Reshaping a nanobody against a DUF2513 domain-containing protein

Let's begin with the surface our nanobody covers: a helical stretch, an acidic loop and an exposed strand on a DUF2513 domain-containing protein from Alteromonadaceae. Every structure and outcome you hear about is computed, and none is measured in an assay.

Here is the target: MKPNIEYTAQILDKFESCEQPQLSFVELWNSFVLQEDSNEFVFHFRLLVENGLISRHDMISRPISSLGLHYSSPSDITIFDAQLRLTQQGHDFAKALNNREVLAKLKDGFKEAPFKVIFDGSQQLLTHFFKKKIDSLTAE

And here is the starting nanobody: QVQLQESGGGLVQAGGSLRLSCAASGSVSSLDGMGWYRQAPGKQREFVAISHGKERVTAGSVKGRFTISRDNAKNTVYLQMNSLEPEDTAVYYCNVGTKKGRYWGQGTQVTVSA

Computed backbone of the complex, before any changes:
Amino acid sequence: MKPNIEYTAQILDKFESCEQPQLSFVELWNSFVLQEDSNEFVFHFRLLVENGLISRHDMISRPISSLGLHYSSPSDITIFDAQLRLTQQGHDFAKALNNREVLAKLKDGFKEAPFKVIFDGSQQLLTHFFKKKIDSLTAE
Amino acid sequence: QVQLQESGGGLVQAGGSLRLSCAASGSVSSLDGMGWYRQAPGKQREFVAISHGKERVTAGSVKGRFTISRDNAKNTVYLQMNSLEPEDTAVYYCNVGTKKGRYWGQGTQVTVSA
Repeated sequence: MKPNIEYTAQILDKFESCEQPQLSFVELWNSFVLQEDSNEFVFHFRLLVENGLISRHDMISRPISSLGLHYSSPSDITIFDAQLRLTQQGHDFAKALNNREVLAKLKDGFKEAPFKVIFDGSQQLLTHFFKKKIDSLTAE
Repeated sequence: QVQLQESGGGLVQAGGSLRLSCAASGSVSSLDGMGWYRQAPGKQREFVAISHGKERVTAGSVKGRFTISRDNAKNTVYLQMNSLEPEDTAVYYCNVGTKKGRYWGQGTQVTVSA
């Protein structure tokens, strides 16, 4: 399975659209693991935690069972109502992926580049578009 | 359209057991996840358990006490509830997923007395 940037953006947006500063893991699971197996969600969730984008509300990111996902066997899953948050990097990435132009430029690159390259590129692209907007507003 | 028929609720003393059943009928060829949610008075509806493909997923609050099982030939999902506690008192809703959306049962009351 390869990372999907649009799917990643949807997960991060769930946190951004929540009025509370925290999101229940069970609620997140139910939003993404309703009609299909858990493979795509778990793959992306683990990547987001591993890369420091999502943590527990008290800033713990290990083990993953503390974030609400526990396996007794590959097919016997227990989920707990852990409270999760985006880290600062998580918010920064979410902001970049909510920009349509940034997302469009990154859409295929996520499949072929290391996460750090995609993340750094997203931040550079977002900075570029913000600078361009500021220049147009100040009419230089 | 999917129709759901729930059964097995009722009144039970703490420490007792109940088995809930939910039979799906109608357009059942695309059923995938079948499971249970519950709602206590004044609280939000909460996840209990779901049987989804080869996976079963259980809320930690009921793990070890509640067991989900499924009979695919009958399109029926079961929730075996053991060691019941007063805090398990709620309306239990069957939920099934299809490619076209989610379907909810009307709910069955479970009341656990001290």

Numbering is sequential along each chain, with no antibody scheme, and mutations are always in the binder. At the start, binder Arg56, Thr58 and Gly60 pair backbone to backbone with target Ser75, Ile77 and Ile79. Binder Val57 rests against target Trp29, Ile77 and Ile79, while binder His52 and Glu55 meet the region around the acidic loop, target Glu36 and Asp37.

Trial 1. Provided glycine 33 goes to glutamate, the binder's predicted hold loosens sharply. This CDR1 glycine has no steady contact, and the variant cannot be placed reliably. An added acid beside binder Asp32 may sit badly near the acidic loop, but that is an inference.

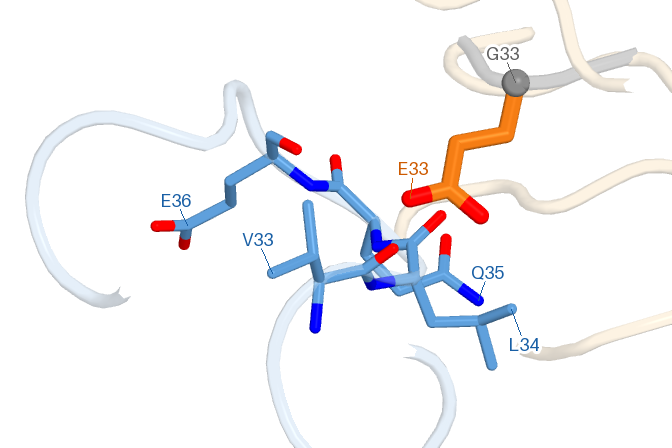
Glycine 33 to glutamate on the earlier pose, with the old residue gray, the new orange, and target Val33 through Glu36 blue. The close-ups each come from a single predicted structure, whose polar contacts are dashed; the discussion ignores those that don't recur across predictions.

Trial 2. For aspartate 32 to glycine, glutamate 55 to aspartate, arginine 56 to tryptophan and asparagine 95 to aspartate, predicted affinity is badly compromised. In the current lead, still our starting design, binder Glu55 hydrogen-bonds to target Ser38, and binder Arg56 forms a salt bridge with target Asp76. The variant has no trustworthy pose, and we cannot blame any one mutation.

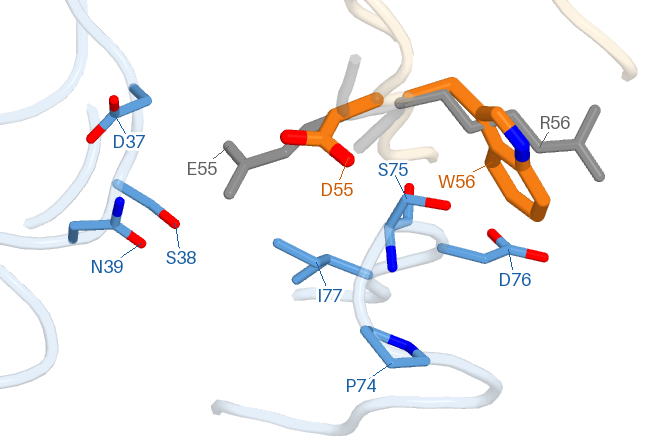
Glutamate 55 to aspartate and arginine 56 to tryptophan on the earlier pose, near target Ser38 and Asp76.

Trial 3. With glycine 101 to alanine and arginine 102 to lysine, the binder is likely on par with the current lead, by prediction. Position 101 loses a faint touch on target Gln35, and the lysine grazes target Asn30, Leu34 and Gln35 as the arginine does. Neither mutation is kept.

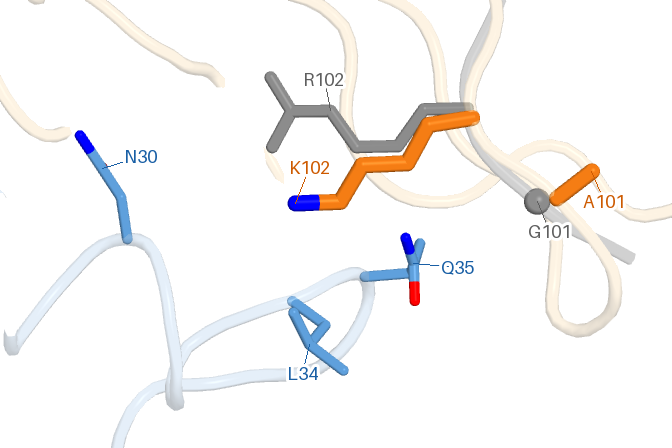
Glycine 101 to alanine and arginine 102 to lysine, with target Asn30, Leu34 and Gln35.

Trial 4. Once we change aspartate 32 to serine, the modelled hold tightens. The aspartate only skims target Gln35 and Glu36, whereas the serine lies against Gln35 and hydrogen-bonds to the backbone of target Leu34, as binder His52 now does too. Shedding a negative charge near the acidic loop plausibly helps. This becomes the current lead.

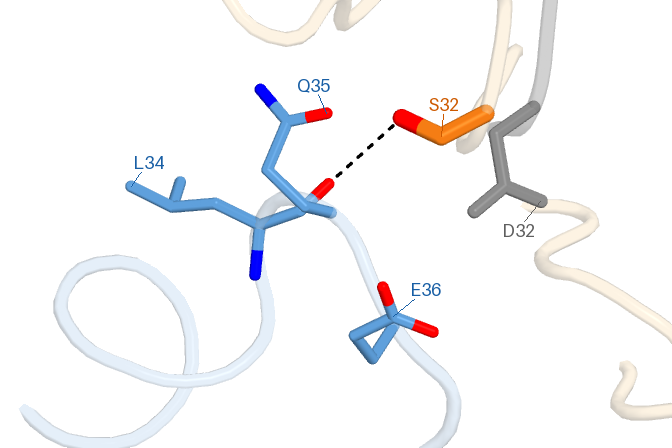
Aspartate 32 to serine, with target Leu34, Gln35 and Glu36.

Trial 5. For serine 32 to asparagine, glycine 33 to isoleucine, histidine 52 to asparagine and glycine 101 to tyrosine, expected affinity is compromised. Positions 32 and 101 lose their contacts, and position 52 gives up its packing along target Val33 through Glu36, keeping only a bond to the Glu36 backbone. New packing, including binder Ile33 against target Leu34, apparently fails to compensate.

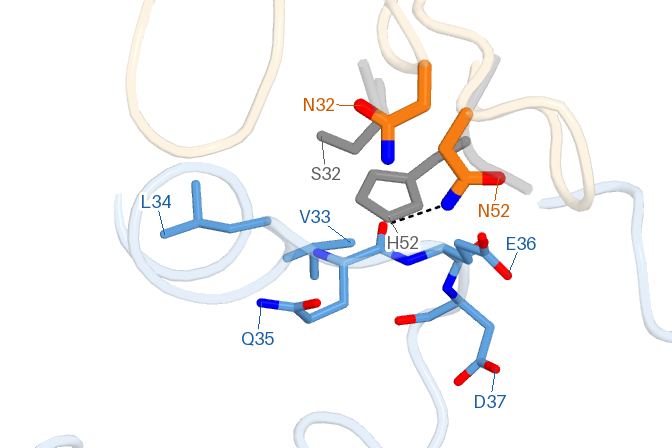
Histidine 52 to asparagine and serine 32 to asparagine, with target Val33 through Asp37.

Trial 6. With glycine 33 to glutamate and alanine 59 to serine, the prediction is a binder likely tighter than the current lead, and both carry forward. The pose shifts. Where the glycine grazes target Leu34, the glutamate hydrogen-bonds to the side chain and backbone of target Ser38, despite the like charge of target Asp37 nearby. Binder Tyr37 trades target Asn30 for Val33 and Leu34, binder Ser32 loses its packing, and position 59 still just brushes the strand. Why the contrast with the first trial? Perhaps the glutamate needs binder Asp32 gone, though Ser59 may also contribute.

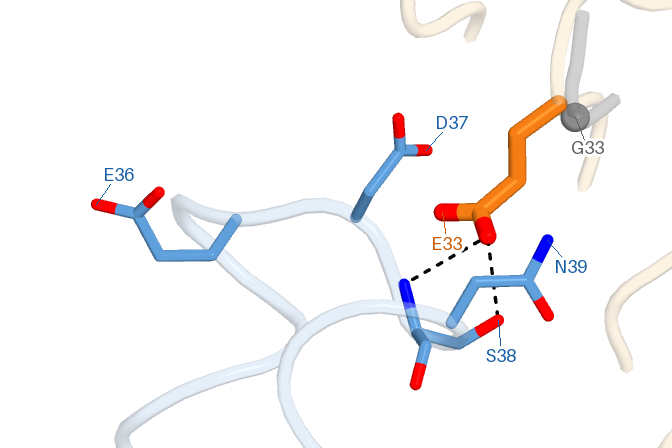
Glycine 33 to glutamate, with the old binder laid onto the new pose, near target Glu36 through Asn39.

Trial 7. If we take glutamate 33 to methionine, the computed hold loosens greatly. The bonds to target Ser38 give way to a glancing contact with target Val33, and binder Tyr37 loses its grip on that valine. Methionine has the length but lacks the carboxylate, which suggests that accepting hydrogen bonds matters here.

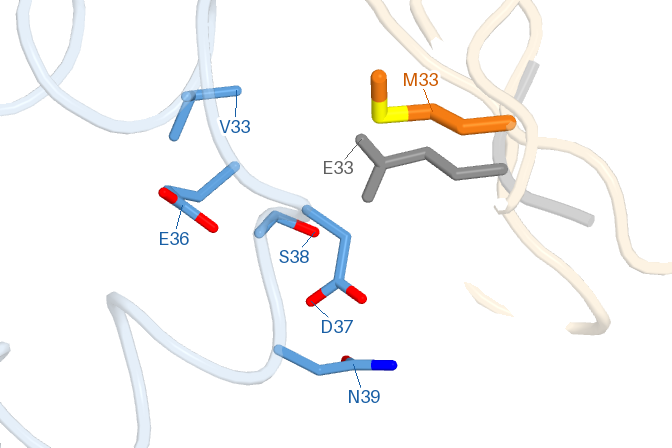
Glutamate 33 to methionine, with target Val33, Asp37 and Ser38.

Trial 8. For threonine 58 to serine and arginine 102 to asparagine, predicted affinity falls steeply. In the current lead, binder Thr58 pairs with the target strand, and binder Arg102 meets target Gln35 and the Glu36 backbone. The variant finds no dependable placement. Threonine favors a strand more than serine does, but either mutation could be responsible.

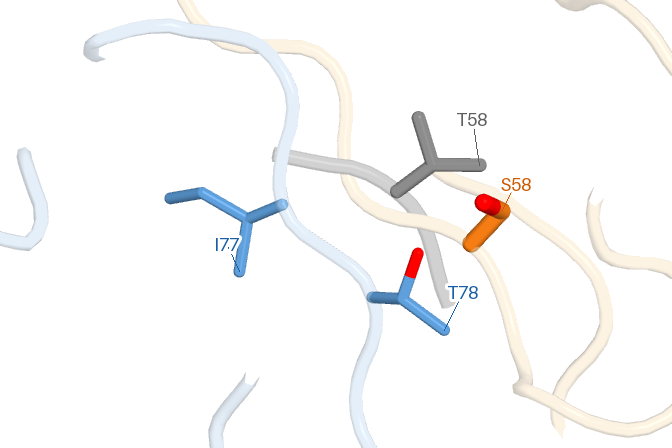
Threonine 58 to serine, with target Ile77 and Thr78.

Trial 9. With isoleucine 50 to proline, the binder is expected to be far looser than the current lead. The isoleucine only brushes target Trp29, Val33 and Ser38, so contacts hardly explain why no convincing pose emerges. Proline may distort the binder's own strand leading into CDR2.

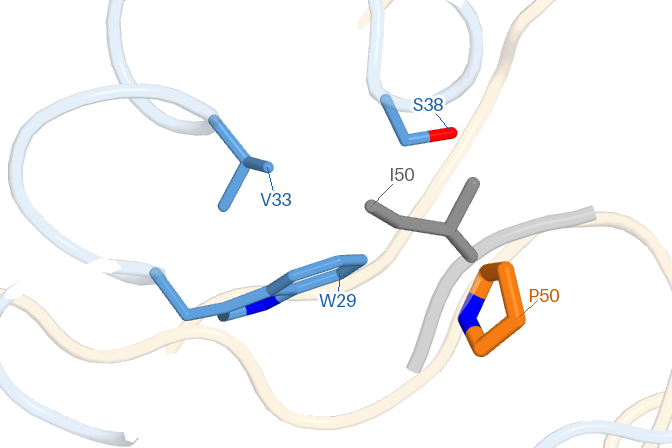
Isoleucine 50 to proline on the earlier pose, near target Trp29, Val33 and Ser38.

Trial 10. Provided we combine histidine 52 to arginine, glutamate 55 to glutamine, valine 57 to isoleucine and glycine 97 to lysine, the predicted hold tightens. Binder Arg52 keeps the histidine's contacts with target Asn39 and adds a salt bridge to target Asp37. Binder Lys97 reaches target Glu36 and Asp37, where glycine makes no steady contact, while positions 55 and 57 keep their partners. More positive charge facing an acidic loop is a reasonable explanation, though no mutation is isolated. All four enter the current lead.

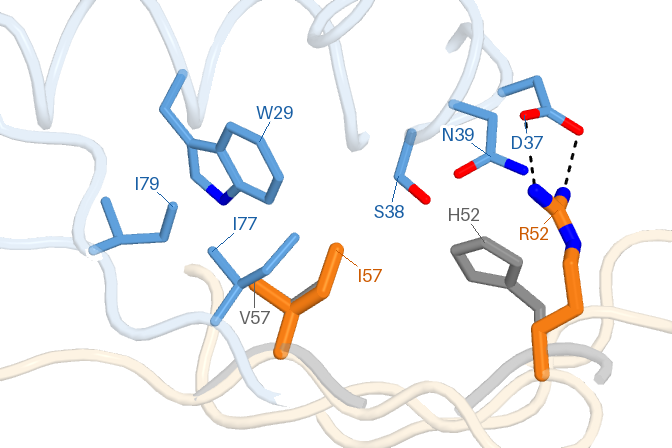
Valine 57 to isoleucine and histidine 52 to arginine, with target Trp29, Asp37, Asn39, Ile77 and Ile79.

Trial 11. For lysine 54 to asparagine and lysine 97 to histidine, modelled affinity is essentially unaltered. Position 54 still skims target Ser75. The histidine lies against target Glu36 and Asp37 and adds a bond to the Asp37 backbone, so a full positive charge may be optional there. The current lead stays.

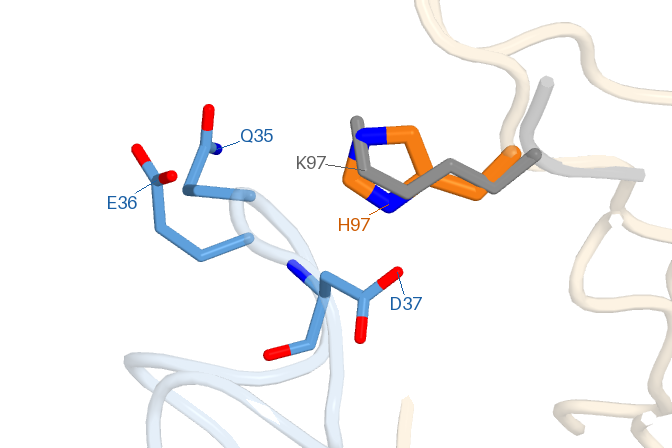
Lysine 97 to histidine, with target Gln35, Glu36 and Asp37.

Trial 12. With glutamate 33 to tyrosine, isoleucine 50 to valine, arginine 56 to lysine and threonine 58 to glycine, the prediction is a much looser binder than the current lead. No reliable pose remains to inspect. Replacing the partner of target Ser38 could hurt, as could a flexible glycine in the pairing strand, but we cannot separate the effects.

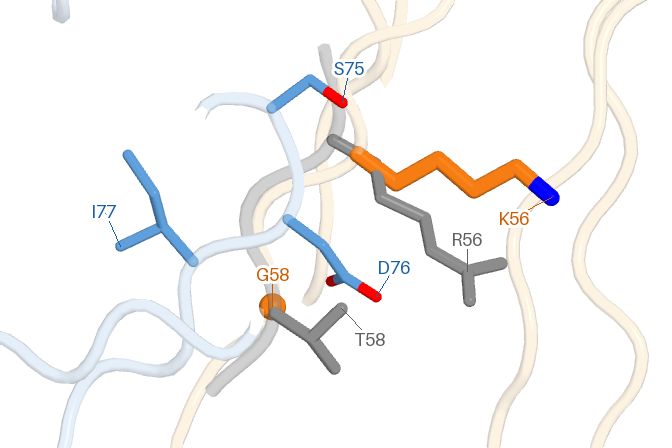
Arginine 56 to lysine and threonine 58 to glycine on the earlier pose, near target Ser75 through Ile77.

Trial 13. Given glutamate 33 to glycine, arginine 52 to lysine, lysine 54 to glutamate and arginine 56 to threonine, the expected hold loosens. Position 33 loses target Ser38, and position 52 keeps its bridge to target Asp37 but loses Asn39. Position 56 keeps its backbone pairing but loses target Asp76. Several polar contacts vanish together, so the cost may be shared.

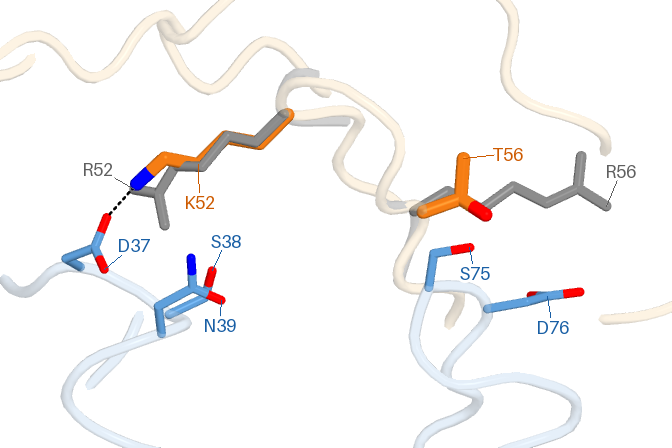
Arginine 56 to threonine and arginine 52 to lysine, with target Asp37, Asn39, Ser75 and Asp76.

Trial 14. For lysine 54 to glutamate alone, computed affinity is about unchanged. Either side chain merely grazes target Ser75, which probably explains why reversing the charge matters so little. The lysine stays.

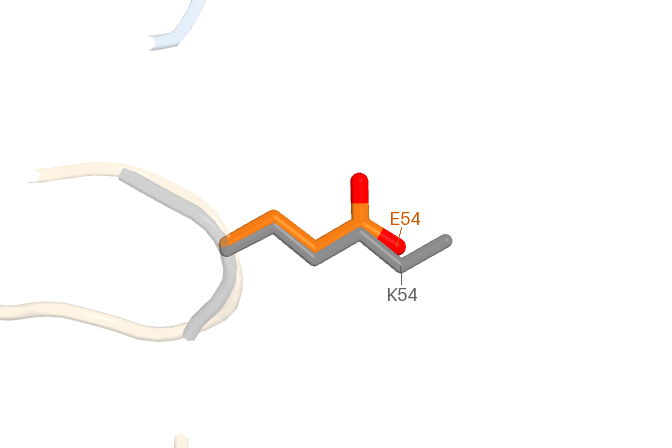
Lysine 54 to glutamate, with no target residue close enough to draw.

Trial 15. With lysine 100 to arginine, the binder is predicted to be level with the current lead. Neither residue makes steady contact with the target from this CDR3 position, and the charge is conserved. The mutation is not kept.

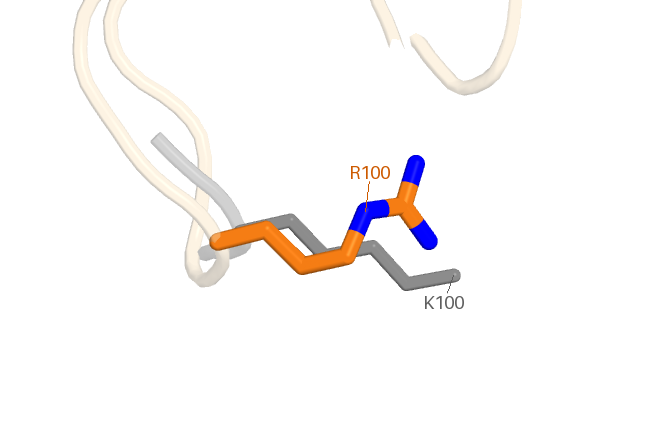
Lysine 100 to arginine, with no target residue near enough to show.

Trial 16. Provided lysine 54 goes to aspartate, the modelled hold stays much the same. The shorter acid brushes target Ser75 just as lightly as the lysine, again suggesting a position at the rim of the interface. The current lead stands.

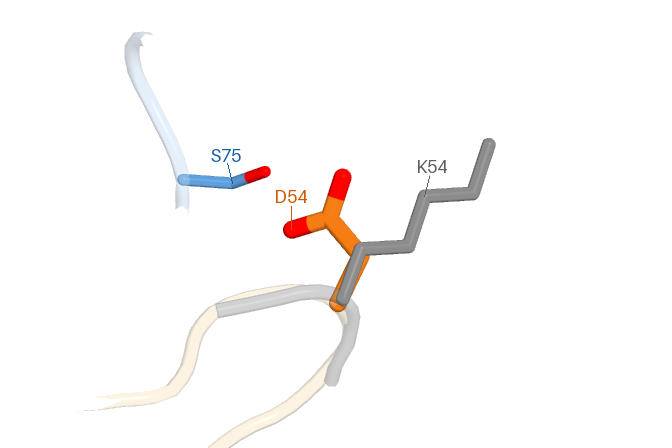
Lysine 54 to aspartate, with target Ser75.

Trial 17. For arginine 52 to glutamate and isoleucine 57 to proline, predicted affinity is severely compromised. The variant has no credible pose, and either mutation could explain that. Glutamate would put a like charge where arginine bridges to target Asp37. Proline could bend the pairing strand and spoil the packing against target Trp29, Ile77 and Ile79.

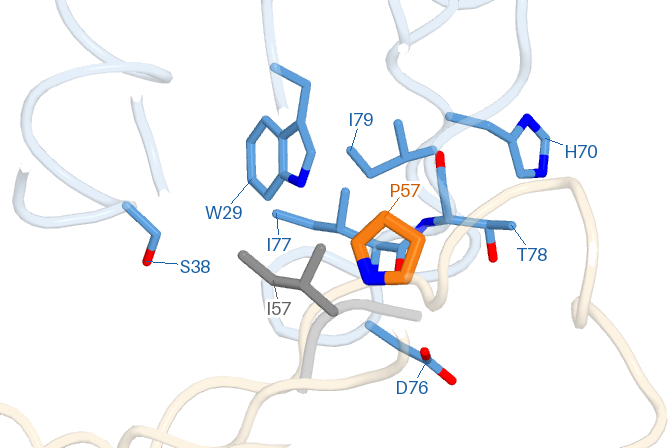
Isoleucine 57 to proline on the earlier pose, near target Trp29, Ile77 and Ile79.

Trial 18. With arginine 56 to serine, the binder is expected to be on par with the current lead, which we keep. The salt bridge and packing with target Asp76 disappear, while the backbone bonds to target Ser75 and Ile77 persist. I infer that this position works mainly through its backbone, which points toward positions 33 and 52 for the loss in trial 13.

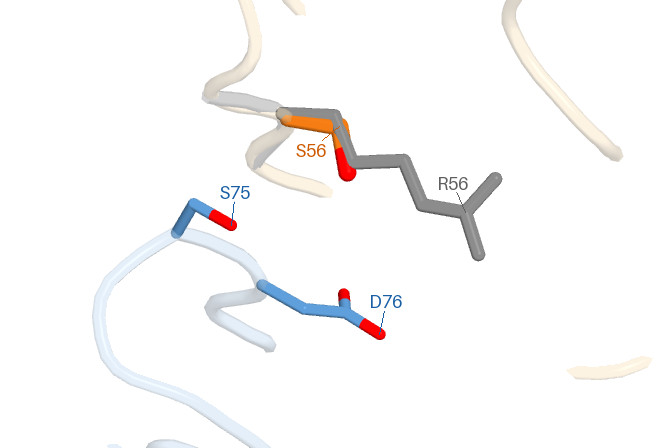
Arginine 56 to serine, with target Ser75 and Asp76.

So the best design overall comes from trial 10, and it is predicted to bind far better than the start. Its new residues are Ser32, Glu33, Arg52, Gln55, Ile57, Ser59 and Lys97.

Here is its sequence: QVQLQESGGGLVQAGGSLRLSCAASGSVSSLSEMGWYRQAPGKQREFVAISRGKQRITSGSVKGRFTISRDNAKNTVYLQMNSLEPEDTAVYYCNVKTKKGRYWGQGTQVTVSA

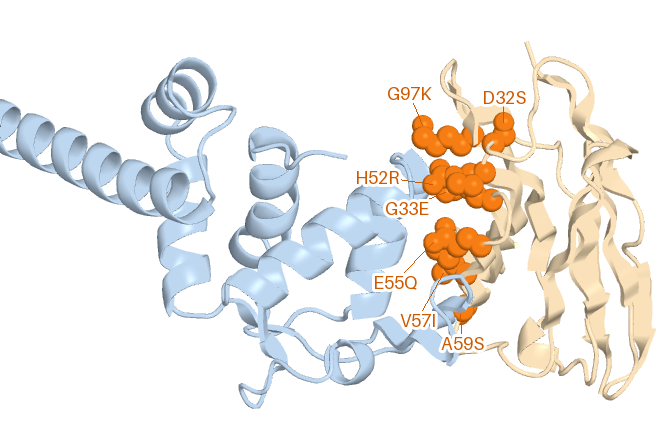
The whole final complex, with the target pale blue, the binder pale orange, and side chains that differ from the start as orange spheres.

What, then, does this target want? Along its strand, the predictions favor backbone pairing from binder positions 56, 58 and 60, with threonine retained at 58 and a branched hydrophobic residue at 57 against target Trp29, Ile77 and Ile79. Over the target's helix, binder Tyr37, Arg45, Phe47, Arg102 and Trp104 supply aromatic or long side chains that together cover target Trp29, Val33 and Leu34.

Around the acidic loop, the predictions favor a small neutral residue at binder position 32 and, in that company, a glutamate at 33 to bond with target Ser38. They also favor a combination that puts arginine at 52, facing target Asp37 and Asn39, with lysine or histidine at 97. Binder position 54 tolerates either charge, and the salt bridge from 56 appears dispensable. They argue against methionine at 33, neighboring acids at 32 and 33, and proline at 50. Less certainly, because those mutations come in groups, they also argue against an acid at 52 and residues that weaken the strand at 57 or 58.